Biochemist: An asparagine sits in a helix on our target, a putative quinol monooxygenase from Mangrovibacterium, with the heavy-chain loops of an antibody Fv gathered around it.

The target sequence is: MINVIATFAVLKEQTDCFLELAEELVNETVKEAGCIEYELIRDQDSRSVFIMVEKWESKEHLDSHSNSDHFRRIIPQISKLVEQEITVRVCNKVF

The starting Fv is: VH: EVKLLESGPGLVQPSQTLSLTCTVSGFSLTTYGVSWVRQPPGKGLEWIAAIWTDDEKEYNSALKSRLSINRDTSKSQVFLKMNSLQTEDTAIYFCTRSGFFSGLDYWGPGTMVTVSS VL: DIQMTQSPPSLSASLGDKVTITCQASQDIFRFLAWYQQKPGKAPRQLIRYFGFPSLGTPSRFSGSGSGRDFSFSISNVASEDIASYYCLQGGGPSTFGAGTKLEIK

Predicted complex (target, then binder):
Amino acid sequence: MINVIATFAVLKEQTDCFLELAEELVNETVKEAGCIEYELIRDQDSRSVFIMVEKWESKEHLDSHSNSDHFRRIIPQISKLVEQEITVRVCNKVF
Amino acid sequence: EVKLLESGPGLVQPSQTLSLTCTVSGFSLTTYGVSWVRQPPGKGLEWIAAIWTDDEKEYNSALKSRLSINRDTSKSQVFLKMNSLQTEDTAIYFCTRSGFFSGLDYWGPGTMVTVSS
Amino acid sequence: DIQMTQSPPSLSASLGDKVTITCQASQDIFRFLAWYQQKPGKAPRQLIRYFGFPSLGTPSRFSGSGSGRDFSFSISNVASEDIASYYCLQGGGPSTFGAGTKLEIK
Repeated sequence: MINVIATFAVLKEQTDCFLELAEELVNETVKEAGCIEYELIRDQDSRSVFIMVEKWESKEHLDSHSNSDHFRRIIPQISKLVEQEITVRVCNKVF
Repeated sequence: EVKLLESGPGLVQPSQTLSLTCTVSGFSLTTYGVSWVRQPPGKGLEWIAAIWTDDEKEYNSALKSRLSINRDTSKSQVFLKMNSLQTEDTAIYFCTRSGFFSGLDYWGPGTMVTVSS
Repeated sequence: DIQMTQSPPSLSASLGDKVTITCQASQDIFRFLAWYQQKPGKAPRQLIRYFGFPSLGTPSRFSGSGSGRDFSFSISNVASEDIASYYCLQGGGPSTFGAGTKLEIK
């Protein structure tokens, strides 16, 4: 069981473009084997900040995700819409 | 331990079809892709094709009309076919593991293919 | 197709020198670039992945940097075992190698 938090600090003028790409990414990712959770949430106060909350059955499923067509196609496009590097934290559940 | 091993005919005649097999171990084809790279004698590296974890395929555009890449995930094998061979297709052919972030991180030893009459 | 312009095509260096090899992509590839070393008669070895991350076992004297279209690879404190050809690879599909740089020690 792998928990992942990915944070996107999106350029203010690019949030609509980001959301269109992120929606496609979510729609394809939830079809993947081993995808338990894959949800985009938005910071209530910093409206251009978005967080992908993910849960995967295994490290192998997470690796398969990063090597998928939709990931390889969509992530480079999203990377051009953020004001700073996408932060990713791969975590284990504590409690 | 990640390993890749190429196998193929060695000597082939012009106009024939090349068939190469890459047998992998230490990883699943559902987790990482595989690419084929060739190197003519005394020349540089040329990427020619890849097959990814969801069966998506990519080809070098100059060669695409002659290439076919396929896989059998249950046998941990990737297959490359190249039609209409010419002497210019003489090269060492390598298969290599492909990851989006990891690049081409593990390589087979290569197999020499000579196209000659 | 994305073209990769690698320079120089050859280098001659003294032991202990710092050398730099560059690759320029014909379009923006963000950070999807890797560097490979190939010694005569052997398969290539990945030294740097994802623009600047060292691969497992890469000596610290090897480094990569860049983003967008312009990328650099440097060898500090060149040693005799660094005699090899070096290639960049852009990781967008379809991938493309640079033409290579042959390093010799004088």

Structural biologist: That is N67, numbering sequentially along each chain. I'll label the antibody's heavy- and light-chain residues HC and LC; unlabelled residues are the target's. The structures and binding effects are all computed, not measured, and may be mistaken.

Biochemist: In your view, is LC R31→L a gain or a loss for binding?

Structural biologist: A large predicted loss. This CDR-L1 arginine forms a salt bridge with E85, and with leucine the antibody cannot be placed reliably. Losing the charge pair is a plausible cause.

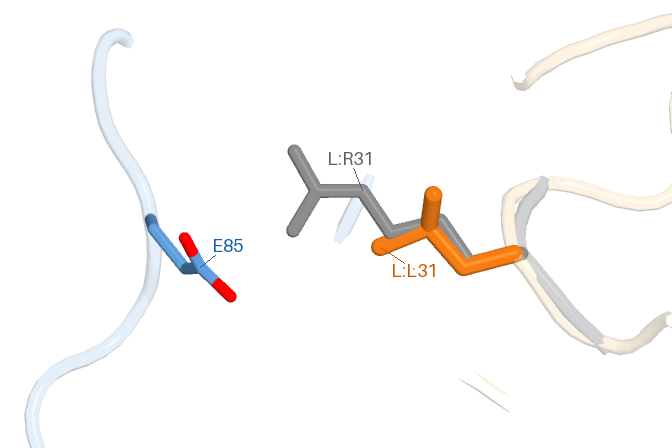
LC R31→L overlaid on the parent's pose near E85, with the old side chain gray, the new one orange and target residues blue. In every panel, a dashed line is a polar contact in that particular model; the discussion ignores those that don't recur across predictions.

Biochemist: Should I expect LC R31→Y to leave binding intact, or change it?

Structural biologist: Expect a change, much for the worse. Again, no dependable pose emerges. Tyrosine can donate a hydrogen bond but is uncharged, like leucine, which suggests that E85 favors a positive partner.

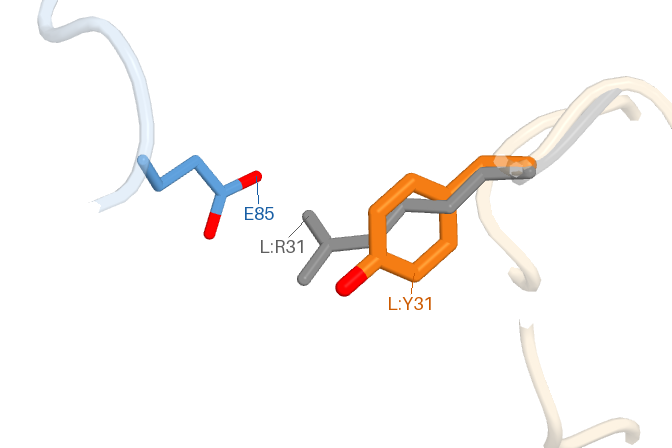
LC R31→Y overlaid on the parent's pose, beside target E85.

Biochemist: Does HC T53→I bind better or worse than the parent?

Structural biologist: Better, by prediction. In CDR-H2, threonine hydrogen-bonds to the N67 backbone. Isoleucine gives that up and rests against S64, N67 and S68, so broader packing apparently outweighs the bond. This design becomes the parent.

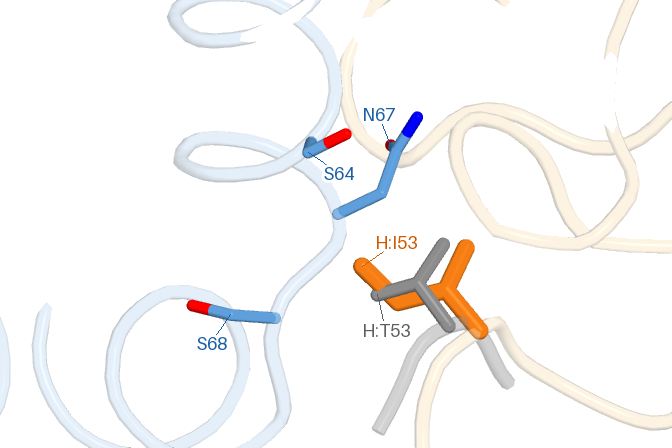
HC T53→I with target S64, N67 and S68.

Biochemist: How would you describe the impact of HC T31→N, HC Y32→R, HC S98→R and LC F32→W together?

Structural biologist: Strongly negative, as modelled. In the parent, HC T31 and HC Y32 lie against D63, the former bonding to N67 through its backbone and the latter to D63. HC S98 grazes N67, and LC F32 meets P76. The variant has no trustworthy pose, and I can't single out a mutation.

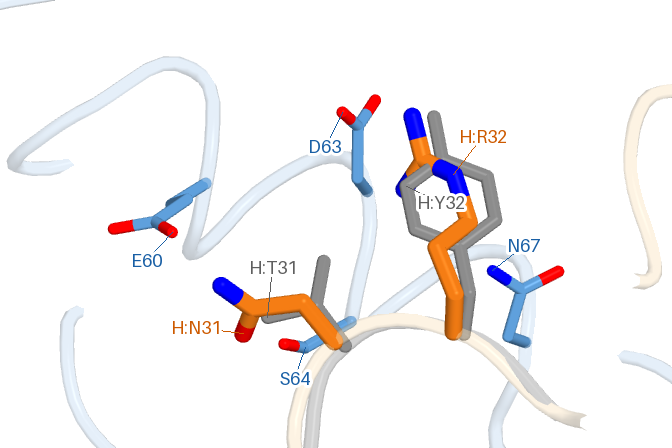
HC Y32→R and HC T31→N overlaid on the parent's pose, with target E60, D63, S64 and N67.

Biochemist: Predict the consequence of HC D54→E for target engagement.

Structural biologist: Probably stronger engagement in the model. Both acids touch D69 and hydrogen-bond to its backbone, despite the like charge. The longer glutamate also reaches S68, while the salt bridge to R72 passes from this position to HC E56. The extra reach may let CDR-H2 sit more comfortably. We carry it forward.

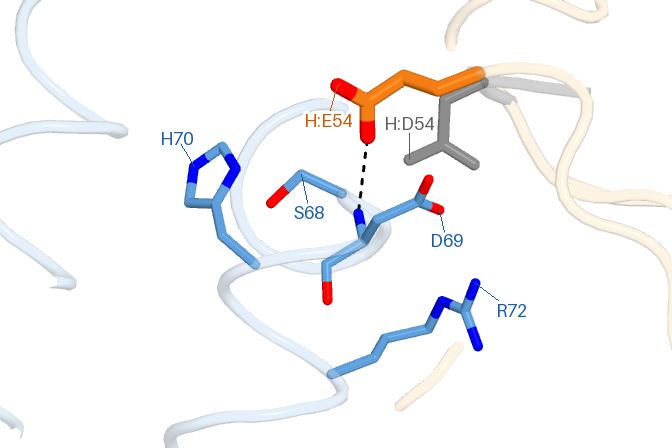
HC D54→E with target S68, D69, H70 and R72.

Biochemist: Is combining HC T31→V, HC E56→S, HC G99→S and LC G92→Y a gain or a loss?

Structural biologist: A predicted gain, and the new parent. HC V31 keeps the backbone bond to N67 and adds S64 to its packing against E60 and D63. HC S56 gives up the R72 salt bridge but replaces a like-charge encounter with D69 by a hydrogen bond. HC S99, like glycine, only brushes N67.

In CDR-L3, where glycine has no lasting contact, LC Y92 lies against P76 and bonds to its backbone. LC F30 also picks up K80, while LC F32 leaves P76. Less repulsion and more packing could both help, but the credit belongs to the set.

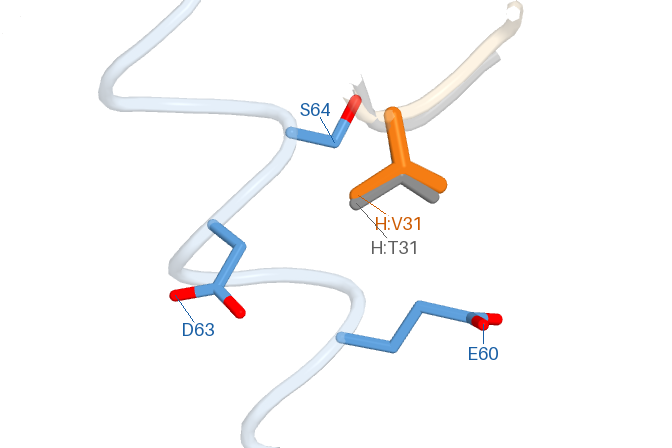
HC T31→V with target E60, D63 and S64.

Biochemist: Would LC F51→G leave binding intact, or change it?

Structural biologist: Leave it about intact, the prediction says. This CDR-L2 phenylalanine only skims E85, and glycine makes no consistent contact, so there seems little to lose. The parent stays.

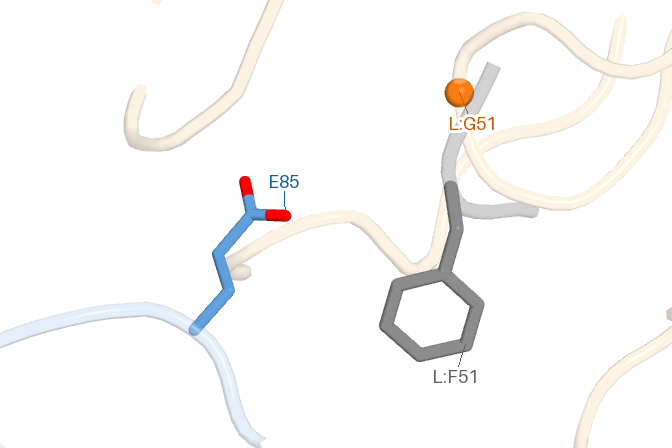
LC F51→G near target E85.

Biochemist: Tell me whether LC Y92→F binds better or worse than the parent.

Structural biologist: Neither; computed binding is about equal. Removing the hydroxyl costs the bond to the P76 backbone, but the ring still covers P76 and now meets K80. Either the bond matters little or the packing compensates. Tyrosine stays.

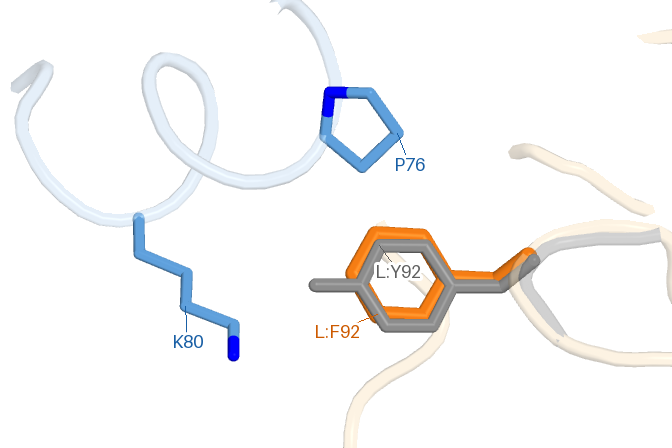
LC Y92→F with target P76 and K80.

Biochemist: What impact does LC F51→W have on binding?

Structural biologist: Negligible, as predicted here. The larger indole turns a glancing touch on E85 into packing, without evident benefit. With glycine also tolerated, this position looks peripheral, and we keep phenylalanine.

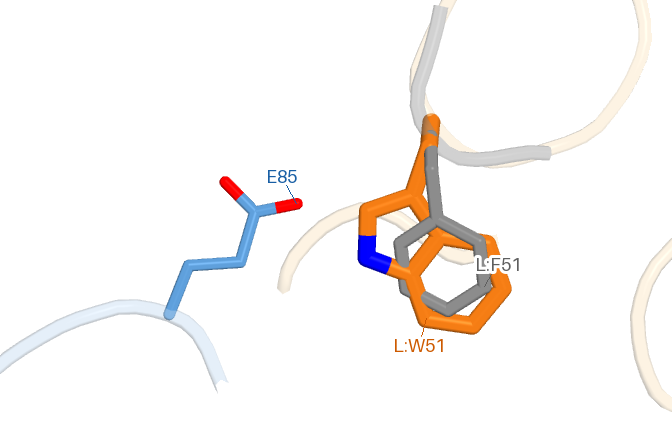
LC F51→W beside target E85.

Biochemist: What happens to engagement with HC F100→L, HC F101→Y, LC R31→L and LC Y92→I?

Structural biologist: Much weaker engagement is expected. In CDR-H3, HC L100 retains the backbone bond to N67 and contact with F71, R72 and I75, but loses P76. HC Y101 meets S66 and F71 as phenylalanine does. LC I92 touches P76 without the hydrogen bond, and LC F32 returns to that proline. LC L31 touches E85 but cannot form the salt bridge. That mutation is a suspect, given its effect alone, though the others may contribute.

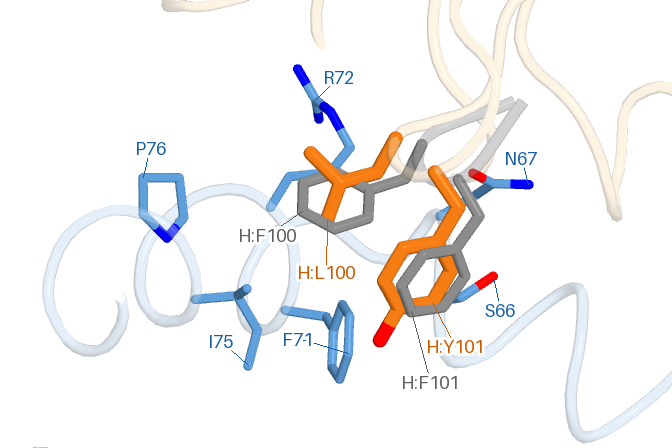
HC F100→L and HC F101→Y with target S66, N67, F71, R72, I75 and P76.

Biochemist: Would you call HC Y32→W a gain or a loss?

Structural biologist: Seemingly neither; a predicted wash. This CDR-H1 tyrosine both leans on D63 and hydrogen-bonds to it. Tryptophan keeps just the packing, so a broad aromatic face may be enough. The parent is unchanged.

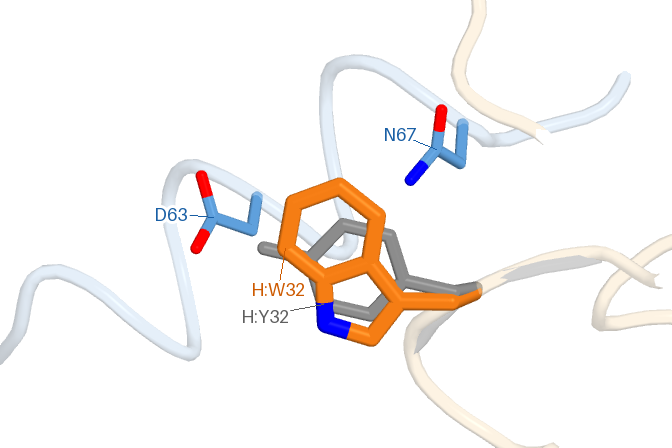
HC Y32→W with target D63 and N67.

Biochemist: Should I expect HC Y32→K to preserve binding, or change it?

Structural biologist: Change it for the worse, by prediction. Lysine lies against D63, but the hydrogen bond disappears with no salt bridge replacing it, and HC V31 loses S64. A flexible chain may support this loop less well than a ring, even with a complementary charge.

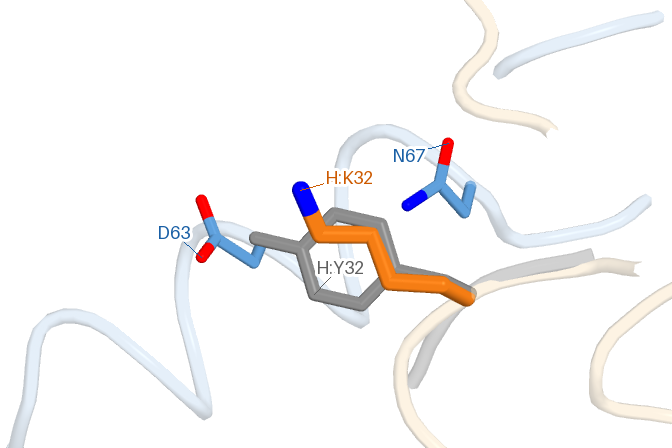
HC Y32→K with target D63 and N67.

Biochemist: Is a design with HC T30→F, HC Y32→I, HC S99→Y and LC Y92→K better or worse than the parent?

Structural biologist: Far worse in predicted binding. The parent has a backbone bond from HC T30 to S64, bonds and packing from HC Y32 to D63 and LC Y92 to P76, and a faint touch from HC S99 to N67. Added bulk might crowd the helix, but the variant's placement is too uncertain for contacts to explain the result.

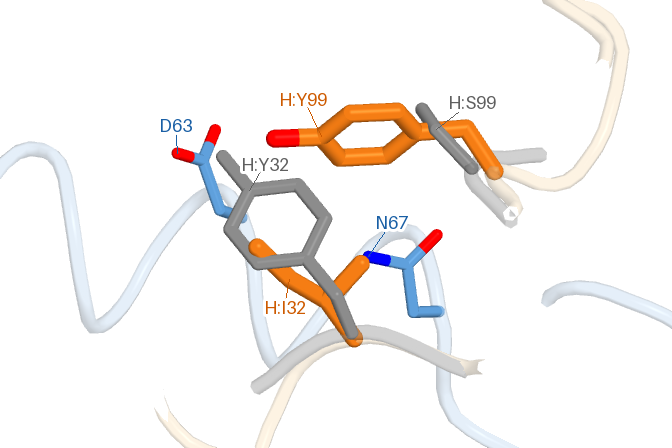
HC S99→Y and HC Y32→I overlaid on the parent's pose, with target D63 and N67.

Biochemist: Describe the impact of HC S56→H, HC F101→I, LC F30→H and LC Y92→I.

Structural biologist: Most likely negligible, going by the model. HC H56 loses the D69 hydrogen bond and only grazes D69 and R72, while LC I92 loses the bond to P76. Packing persists, however: HC I101 against S66 and F71, LC H30 against S79 and K80, and LC I92 against P76. Covering those surfaces may suffice, or opposing effects may cancel. We keep the parent.

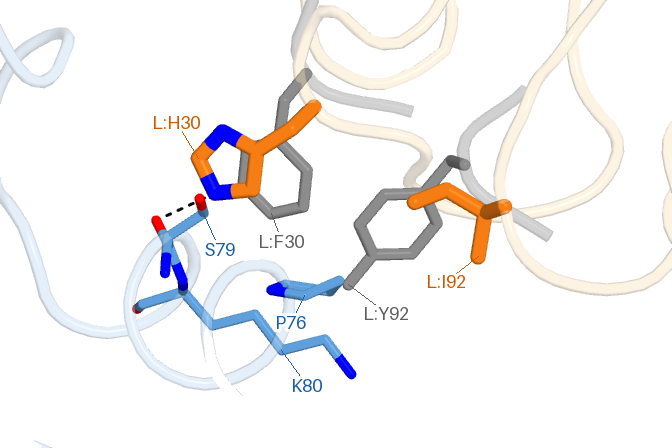
LC F30→H and LC Y92→I with target P76, S79 and K80.

Biochemist: Predict engagement for HC Y32→W, HC I53→V, HC S56→I and LC F30→M.

Structural biologist: The prediction is weaker engagement. HC W32 and HC I56 touch D63 and D69 respectively, without the former hydrogen bonds. The shorter HC V53 loses S64, and LC M30 shifts from S79 and K80 to P76. HC E54 loses both its packing and its like-charge approach to D69, and LC Y92 its bond to P76. Since the tryptophan is tolerated alone, the other mutations or their combination probably account for the decline.

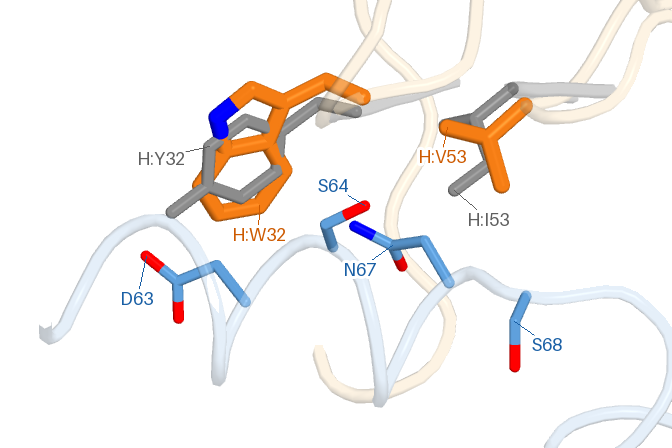
HC I53→V and HC Y32→W with target D63, S64, N67 and S68.

Biochemist: Is HC E54→L a gain or a loss, in your view?

Structural biologist: A loss, as computed. Leucine removes the like charge beside D69 and still touches it, but forfeits the bond to its backbone and the S68 contact. Those seem worth more than relieving the repulsion.

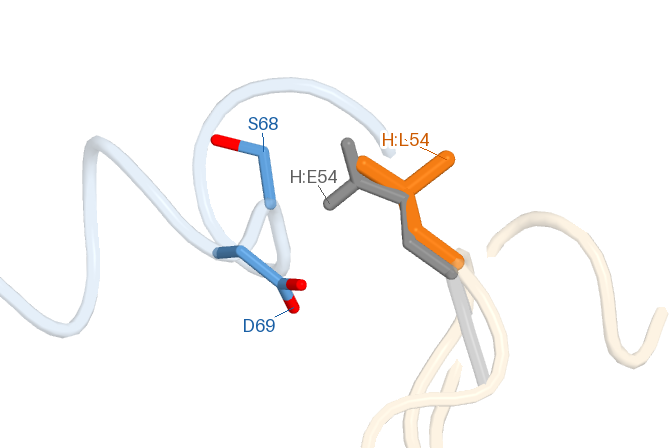
HC E54→L with target S68 and D69.

Biochemist: Does HC E54→D leave binding intact in this parent, or change it?

Structural biologist: Expect a change for the worse. Aspartate forms a salt bridge with R72, but loses S68 and the D69 backbone bond while staying near D69's charge. HC S56 switches its hydrogen bond from D69 to R72, and HC E58 loses its own R72 salt bridge. Glutamate's length again appears to suit this network better.

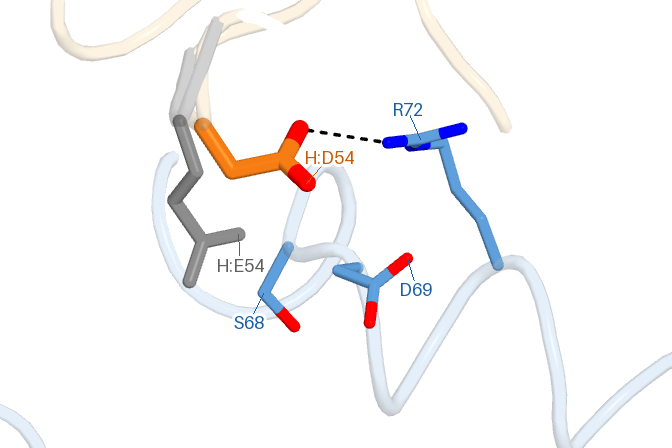
HC E54→D with target S68, D69 and R72.

Biochemist: Which design comes out best overall?

Structural biologist: The one carrying HC T31→V, HC T53→I, HC D54→E, HC E56→S, HC G99→S and LC G92→Y. Its predicted binding is far better than the starting design's, and its interface is modelled with confidence.

Its sequence is: VH: EVKLLESGPGLVQPSQTLSLTCTVSGFSLTVYGVSWVRQPPGKGLEWIAAIWIEDSKEYNSALKSRLSINRDTSKSQVFLKMNSLQTEDTAIYFCTRSSFFSGLDYWGPGTMVTVSS VL: DIQMTQSPPSLSASLGDKVTITCQASQDIFRFLAWYQQKPGKAPRQLIRYFGFPSLGTPSRFSGSGSGRDFSFSISNVASEDIASYYCLQGYGPSTFGAGTKLEIK

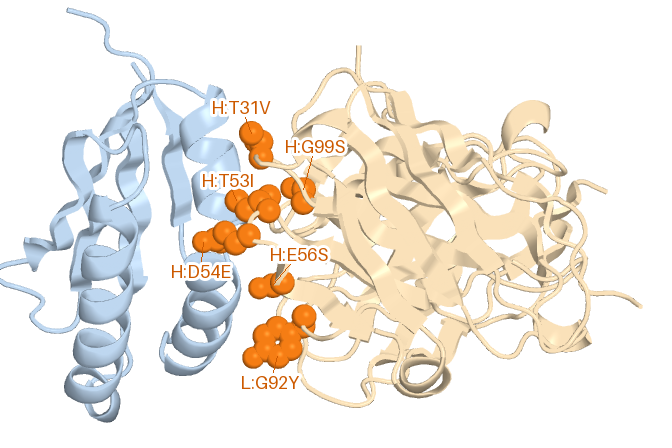
The whole final complex, with the target pale blue, the binder pale orange and side chains that differ from the start as orange spheres.

Biochemist: So what does this target want from a binder?

Structural biologist: The predictions favor close packing around N67, which is held by backbone bonds from HC V31 and HC F100 and flanked by HC W52 and HC I53. Isoleucine beats threonine at HC 53. Nonpolar side chains at HC 100 and HC 101 cover the patch around F71, while D63 favors an aromatic at HC 32. Tyrosine or phenylalanine at LC 92 serves about equally against P76.

Among polar contacts, they favor arginine at LC 31 opposite E85 and glutamate at HC 54 reaching the D69 backbone. The best design also pairs HC S56 with D69 and HC E58 with R72, though neither is tested alone. LC 51 tolerates very different sizes.

They advise against leucine or tyrosine at LC 31, lysine at HC 32, and aspartate or leucine at HC 54. Charge alone is a poor guide on this surface: a side chain also seems to need the reach and shape to meet its partner.